The target was a bacterial arginine--tRNA ligase, possibly a single domain of it, with the sequence: MPFGIGAVKYADLSKNRTTDYIFDWDNMLALEGNTAPYMQYAYTRVASIFKRAGIEENSLIGDLQLVDDREKALATRLLQFEETLYAVAREGTPHTMCSYLYDVAGLFSGFYENCPILNHDDQAIRNSRLQLAALTARTLKQGLDTLGIETVERM

The starting design was an 88-residue helical minibinder with the sequence: MTIFELYLLTKKKSEEERREIFRSLANHPRWGGRAKKIFERQVEIYEEFVEENENRDEDGKAAAEVGREMIEFFKEVIEVLEEEEEAQ

Here is the predicted structure of the unmutated complex.
């Protein structure tokens, strides 16, 4: 596991001072110029869905019900996150994570535009699509955190 | 943490607490002289996002509202950076 991710989460829980944020600025801003807007768009869209639904991303329970090919394609790519992370950690190849996140963001865009989430009549499918959106956002966050840590470590 | 997470974390804080955090950026040994341009680019990105989404449908309106909240956040950071620059 990349060293900085655990430290960032711990520091976030204890932050009360300016020096606590100096580490976070490095990690967060190291990707200046390297992060494509589409990743930010995906994360923002997911946040807006949960805000409109009035529920928290971590409150969803249940199995996925993948009824559309775009749901299946997105879910399949998401399952490859740990494999991608392991390759990045072992080989030091951040471009592998970048390509992965690009693919995930594109598949999410297709899902978002073609698979109604909150307007779907079937509650089980609605819940499944909400879970898929939340997983996408978590995956993008973890991947971006990894890229931020890798970039800082190479400075 | 992502920039979006920073927004979420800081919006729960008082204005004084937020401004202290943003001043730490102005004094950052690596980013202090470069930060304003970074956040100005973020404003541009989210202005484009809002334009693309606000007239699509109800999902687009909701996304645009979040985008506008992000723009307000970025502008607050820029304001603090400009104040610190003028104080020097």
């Amino acid at each position: 596991m990349p060293f900085g991710i655990g430290a960032v989460k711990y520091a976030d829980l204890s932050k009360n001072r300016t020096t606590d944020y100096i580490f976070d600025w490095d990690n967060m801003l190291a990707l200046e110029g390297n992060t494509a807007p589409y990743m930010q768009y995906a994360y923002t869209r997911v946040a807006s869905i949960f805000k409109r639904a009035g529920i928290e991303e971590n409150s969803l329970i249940g199995d996925l019900q993948l009824v559309d090919d775009r749901e299946k394609a997105l879910a399949t790519r998401l399952l490859q996150f740990e494999e991608t992370l392991y390759a990045v950690a072992r080989e030091g190849t951040p471009h592998t994570m970048c390509s992965y996140l690009y693919d995930v963001a594109g598949l999410f865009s297709g899902f978002y535009e073609n698979c109604p989430i909150l307007n779907h009549d079937d509650q089980a499918i609605r819940n499944s699509r909400l879970q898929l959106a939340a997983l996408t956002a978590r995956t993008l966050k973890q991947g971006l955190d990894t890229l931020g840590i890798e970039t800082v470590e190479r400075m | 943490m992502t920039i979006f997470e920073l927004y979420l974390l800081t919006k729960k804080k008082s204005e004084e607490e937020r401004r202290e955090i943003f001043r730490s950026l102005a004094n950052h040994p690596r980013w202090g002289g470069r930060a304003k341009k970074i956040f100005e680019r973020q404003v541009e990105i989210y202005e484009e996002f809002v334009e693309e989404n606000e007239n699509r449908d109800e999902d687009g309106k909701a996304a645009a509202e979040v985008g506008r909240e992000m723009i307000e956040f970025f502008k607050e950071v820029i304001e603090v950076l400009e104040e610190e620059e003028e104080a020097q």

The site was largely helical. On one side, the binder's first two helices and the following loop met a mostly hydrophobic patch around target Y21, W25, M28 and L29. Binder helix 3 lay along target P37, Q40, Y41, T44 and R45, and helix 4 reached target S48, K51 and R52. All structures and binding effects described here were computed rather than measured. Each mutant was made from the running best, initially the starting design.

The first mutant combined I3->F and F4->Y in binder helix 1 with Y46->F in helix 3. Binder I3 had touched target M28, F4 target A47, and Y46 target Q40 and T44, hydrogen-bonding to the latter. According to the prediction, this variant bound far better, and it became the running best. Binder F3 spread across target M28, L29 and E32, while Y4 and F46 kept their neighbours, without the hydrogen bond. Broader hydrophobic coverage by F3 was a plausible cause, although no change was isolated.

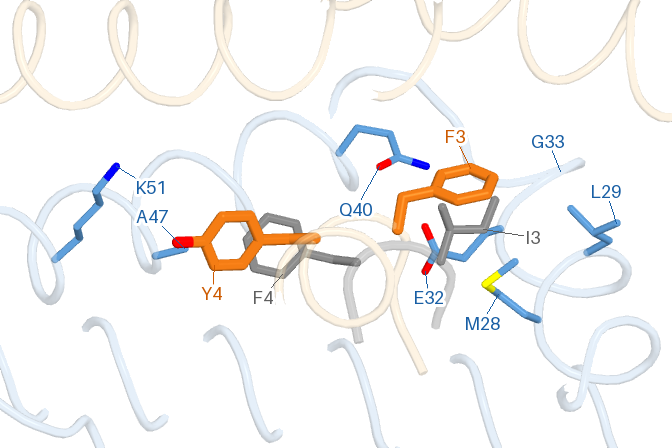
I3->F and F4->Y near target M28, L29, E32 and A47, with old side chains gray, new ones orange and target residues blue. Only one of the repeated predictions is pictured each time, with dashes for its possible hydrogen bonds; the description keeps to bonds found in a majority of the models.

Next came D59->M, A63->W and V66->D in helix 4. Binder D59 had hydrogen-bonded to the backbone of target I117 and L118, the A63 backbone had bonded to target S48, and V66 had rested against target T44 and S48. The changes were expected to lower affinity sharply. Binder M59 touched only target Y112, W63 lay against target R45, I49 and Y112, and D66 paired with target K51 and R52. The pose shifted, suggesting that lost backbone bonds and added bulk outweighed the new salt bridges.

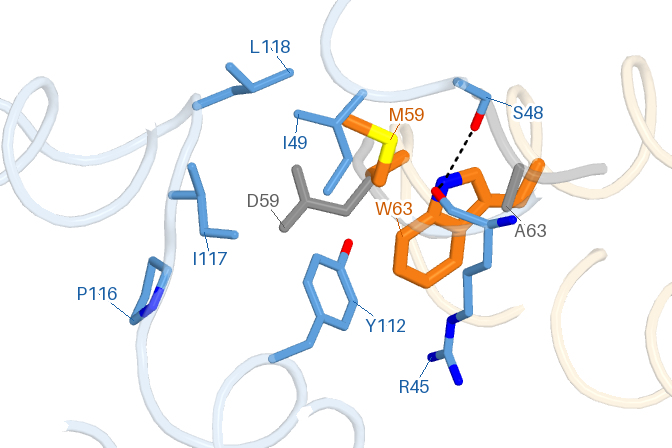
D59->M and A63->W among target R45, I49, Y112, I117 and L118.

T2->N, F3->I and Y4->F altered the binder's N-terminal end, where T2 had met target E32 and Y43, F3 target M28, L29 and E32, and Y4 target A47. The model indicated a much weaker interface. Binder N2 hydrogen-bonded to target Y43, but I3 reached only target M28. Since binder F46 remained, the result pointed to the importance of positions 2 to 4.

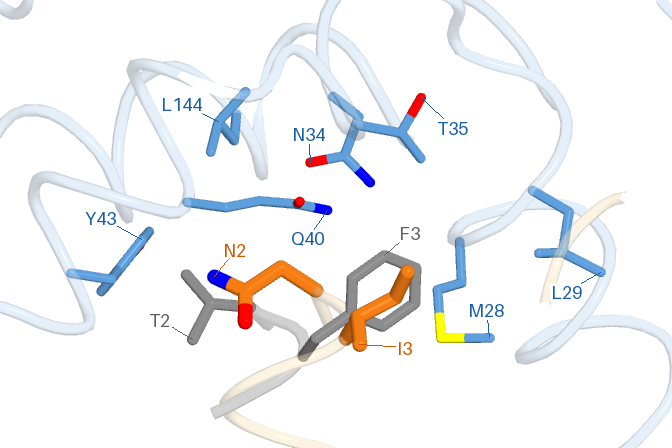
F3->I and T2->N beside target M28, L29, Q40 and Y43.

Another mutant joined F3->M to F49->Y and R56->Q. Binder F3 had covered the patch at target M28, F49 in helix 3 had lain against target Y41, T44 and R45, and loop residue R56 had bonded to the backbone of target E113. Predicted affinity relative to the running best fell steeply. The binder could not be placed reliably, so no contacts were available to explain the loss.

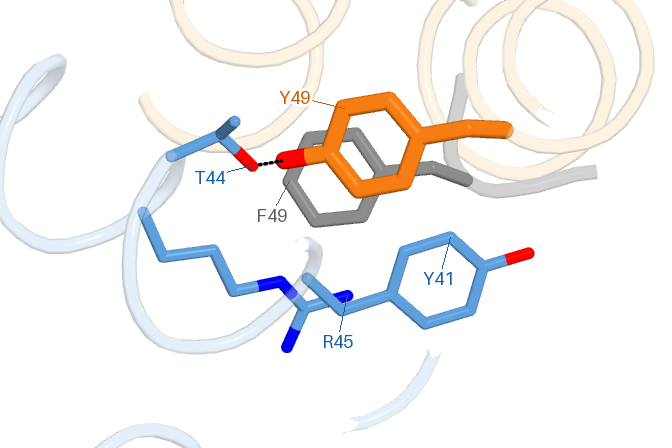
F49->Y with target Y41, T44 and R45.

I21->V, H28->N and E65->D followed. Binder I21 in helix 2 had touched target Y21 and F23, loop residue H28 target W25 and D26, and E65 in helix 4 had paired with target R52. Compared with the running best, the set was predicted to reduce affinity. The shorter side chains no longer reached target F23, W25 and R52, respectively, and any of those losses might have mattered.

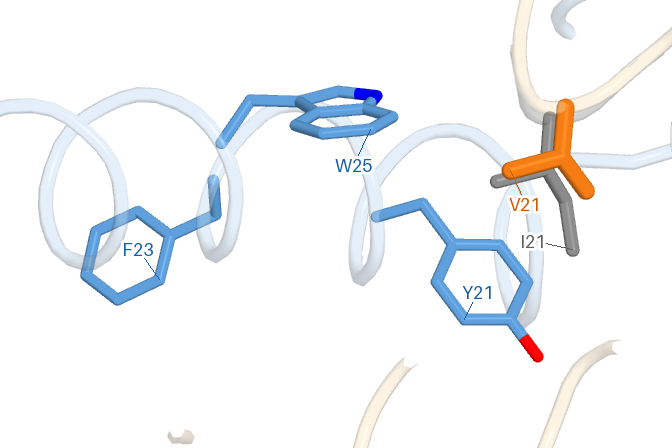
I21->V near target Y21, F23 and W25.

The single change E48->L replaced a binder glutamate in helix 3 that only grazed target Y41. For this variant, the modelled interface bound far worse. Leucine made equally little contact, and elsewhere binder F49 and R56 lost hydrogen bonds to target Y41 and E113, respectively. A largely exposed position may have suited a charged residue, but the local contacts did not explain so large an effect.

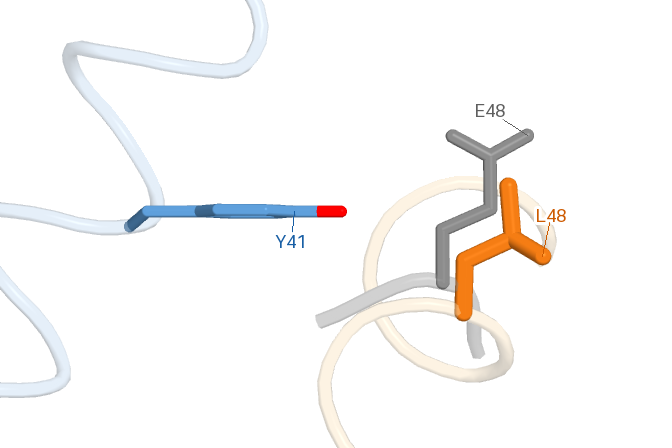
E48->L beside target Y41.

Y4->H was then combined with E58->Q and E65->I in helix 4. Binder Y4 had touched target A47, and both glutamates had formed salt bridges with target R52, with E58 also meeting target L118 and N119. According to the prediction, the variant bound much worse than the running best. Binder H4 still met target A47, but Q58 held target R52 only through a backbone hydrogen bond, and I65 merely brushed target K51. Removing negative charge beside this basic patch probably contributed.

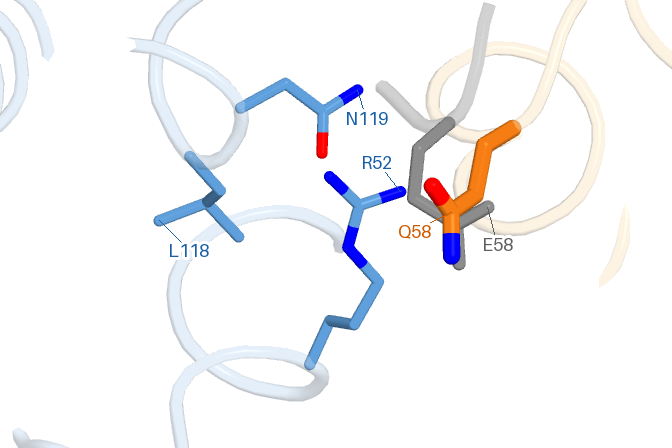
E58->Q with target R52, L118 and N119.

S24->T in helix 2 was paired with A63->G in helix 4. Binder S24 had hydrogen-bonded to target W25, and the A63 backbone to target S48. The pair was expected to lower affinity. Both bonds survived, and binder T24 added contact with target I22, so the local contacts offered no explanation. Further away, binder N53 lost its hydrogen bond to target R45.

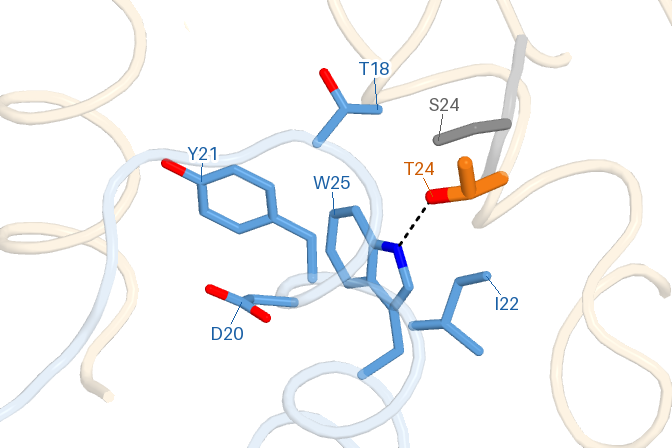
S24->T near target Y21, I22 and W25.

The next mutant carried L6->A, W31->Y and E52->D. Binder L6 in helix 1 had touched target F23, W25 and M28, loop residue W31 had bonded to target D26 while covering target L29 and A30, and E52 had scarcely reached target Y41. The model indicated a weaker interface. Binder A6 retained only target F23, Y31 bonded to the backbone of target A30 instead, and D52 stayed peripheral. Thinner coverage of the hydrophobic patch was a likely cost.

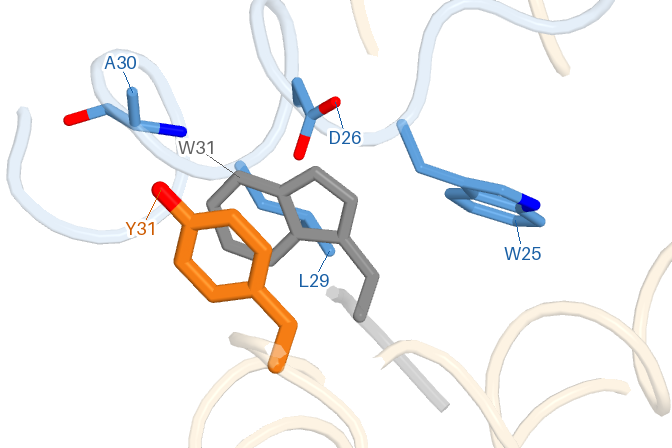
W31->Y among target W25, D26, L29 and A30.

E48->M and D59->Y replaced the binder glutamate skirting target Y41 and the aspartate bonded to the backbone of target I117 and L118. Computed affinity relative to the running best fell sharply, and no dependable binding arrangement emerged. Tyrosine would be unlikely to reproduce aspartate's compact hydrogen bonding, but replacing binder E48 alone had already been costly, so either change could have been responsible.

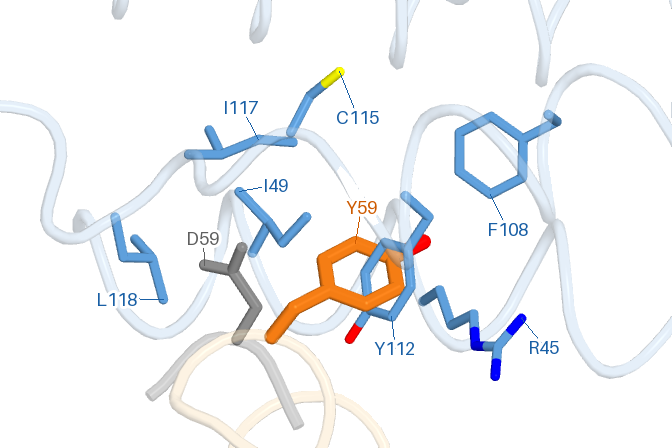
D59->Y, laid onto the earlier design's pose, with target Y112, I117 and L118.

F3->Y, R56->Q and A62->Q were tried together. Binder F3 had touched target M28, L29 and E32, R56 target E113, and A62 in helix 4 target S48 and R52. Compared with the running best, they were predicted to reduce affinity greatly. In a shifted pose, binder Y3 exchanged target E32 for N34 and T35, Q56 found no stable partner, and Q62 kept only target S48. Larger side chains at positions 3 and 62 may have displaced the binder, although losing its arginine could also have mattered.

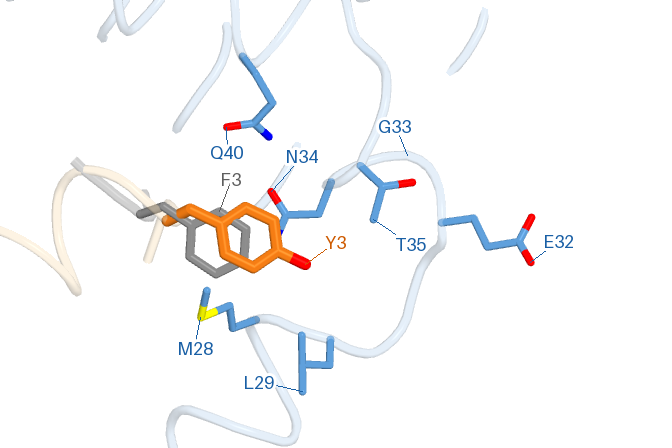
F3->Y near target M28, L29, E32, N34 and T35.

N53->D altered a binder asparagine in helix 3 that had hydrogen-bonded to target R45. For this variant, the modelled interface bound better, and it became the running best. Binder D53 formed a salt bridge with target R45 and a hydrogen bond with target Y41. Adding a complementary charge without adding bulk probably helped. The pose also shifted, with binder F3 leaving target M28 and gaining target Q40.

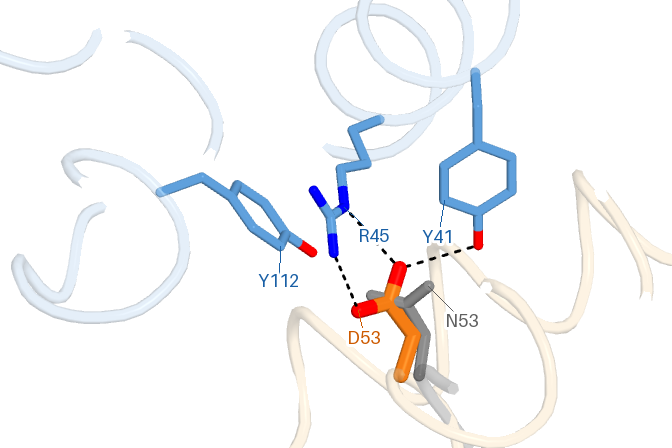
N53->D with target Y41, R45 and Y112.

On that background, Q42->N in helix 3 was combined with A63->G. Binder Q42 had touched target P37, and A63 now lay against target R45. According to the prediction, the variant bound better than the running best, and both changes were carried forward. Binder N42 kept target P37 and gained a hydrogen bond to target E32, while the G63 backbone bonded to target S48. The new asparagine bond may have helped. Glycine's share was uncertain, since it had also appeared in an unfavorable pair.

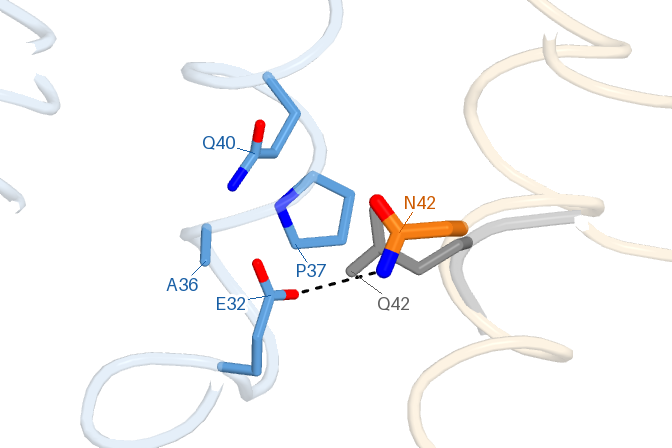
Q42->N beside target E32, P37 and Q40.

E5->P, L25->Q and A62->L came next. Binder E5 in helix 1 had formed a salt bridge with target K141, L25 in helix 2 had touched target W25, and A62 target S48 and R52. These changes were expected to lower affinity substantially. The pose moved, with binder P5 meeting target Y43 instead, Q25 making no lasting contact, and L62 keeping only target R52. The lost salt bridge and hydrophobic contact were likely costs, and proline may have disturbed the helix.

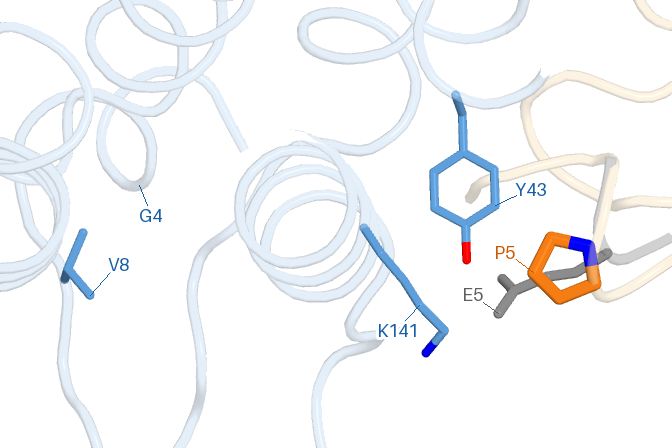
E5->P near target Y43 and K141.

M1->L and F49->L replaced the binder's first residue, which had met target M28 and D145, and the ring lying against target Y38, Y41 and R45. The model indicated an interface of about the same strength, and the running best was retained. Binder L1 added target Y21, while L49 lost target R45 but kept both tyrosines. Leucine apparently supplied enough hydrophobic surface, although opposing effects could have cancelled.

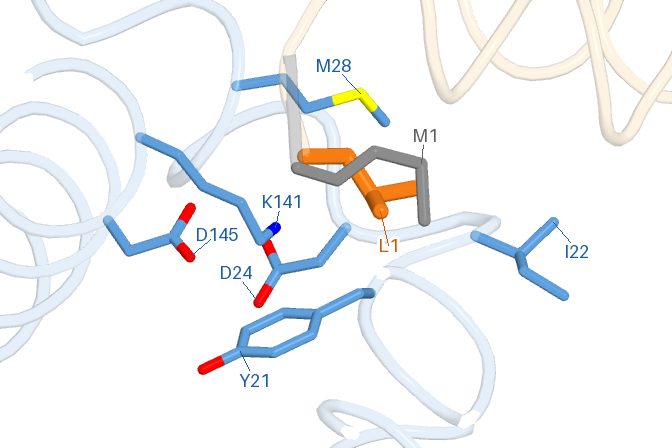
M1->L with target Y21, M28 and D145.

F3->Q was combined with G60->Q and A62->L in helix 4. Binder F3 had contacted target L29, E32 and Q40, G60 had just reached target Y112, and A62 had met target S48 and R52. Predicted affinity relative to the running best fell. Binder Q3 and Q60 bonded to the backbones of target M28 and Y112, respectively, but Q3 lost target L29 and E32, and L62 lost target S48. The new polar contacts seemingly did not repay the lost packing.

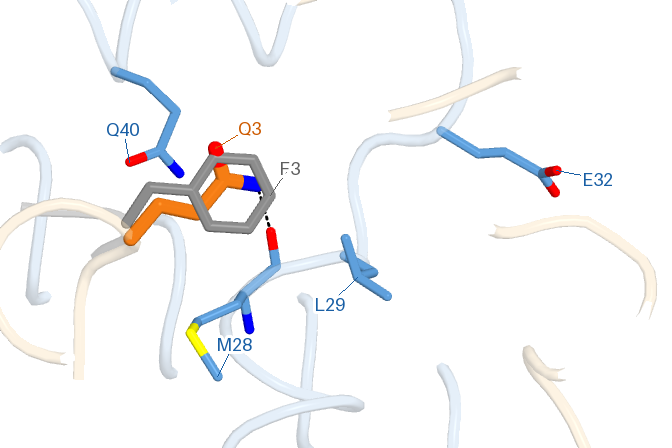
F3->Q among target M28, L29, E32 and Q40.

R56->W, D59->N and A64->Q altered helix 4 and the preceding loop. Binder R56 had paired with target E113, D59 had bonded to the backbone of target I117 and L118, and A64 had grazed target Y41. Compared with the running best, the set was predicted to reduce affinity. Binder W56 lay against target Y112 and E113 without the salt bridge, N59 bonded to the backbone of target Y112, C115 and I117, and Q64 had no steady partner. Neutral residues may have suited this region less well than charged ones.

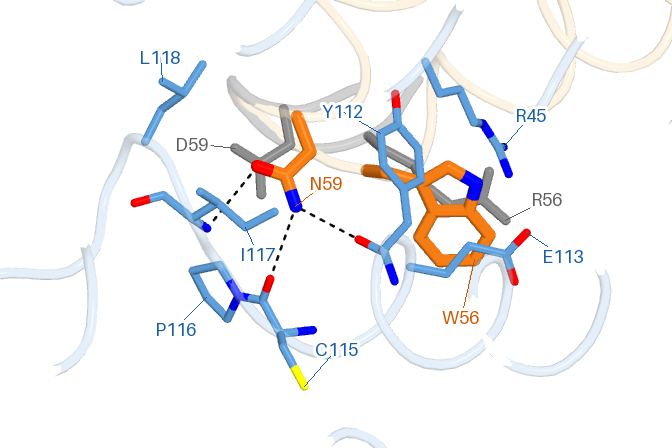
D59->N and R56->W near target Y112, E113, C115, I117 and L118.

The best design overall carried I3->F, F4->Y, Q42->N, Y46->F, N53->D and A63->G and was predicted to bind far better than the start. Its sequence was: MTFYELYLLTKKKSEEERREIFRSLANHPRWGGRAKKIFERNVEIFEEFVEEDENRDEDGKAGAEVGREMIEFFKEVIEVLEEEEEAQ

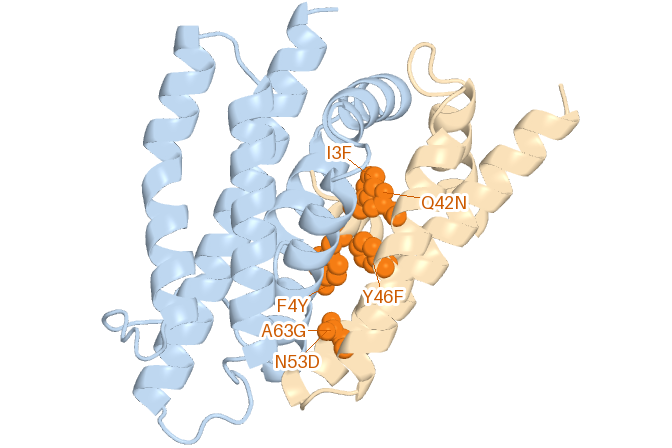
The whole final complex, with the target pale blue, the binder pale orange and side chains differing from the start as orange spheres.

Taken together, the predictions favored a binder with hydrophobic contacts flanked by well-placed charges. Binder F3, L6, I21, L25 and W31 covered the region from target Y21 to E32, Y4 met target Y43 and A47, and F46 and F49 lay around target Y41, with leucine apparently tolerated at position 49. Acidic residues were preferred at binder position 53, facing target R45, at 58 and 65, facing target R52, and at 59, against the backbone of target I117 and L118. Compact residues suited binder positions 42, 62 and 63.

The predictions disfavored mutants that replaced binder F3 or R56, trimmed the hydrophobic contacts, neutralized those acids, enlarged positions 62 or 63, or put proline in helix 1. Most of these preferences were inferred from combined changes. Only the predicted benefit of aspartate at position 53 and the unexplained cost of replacing glutamate with leucine at position 48 were seen in isolation.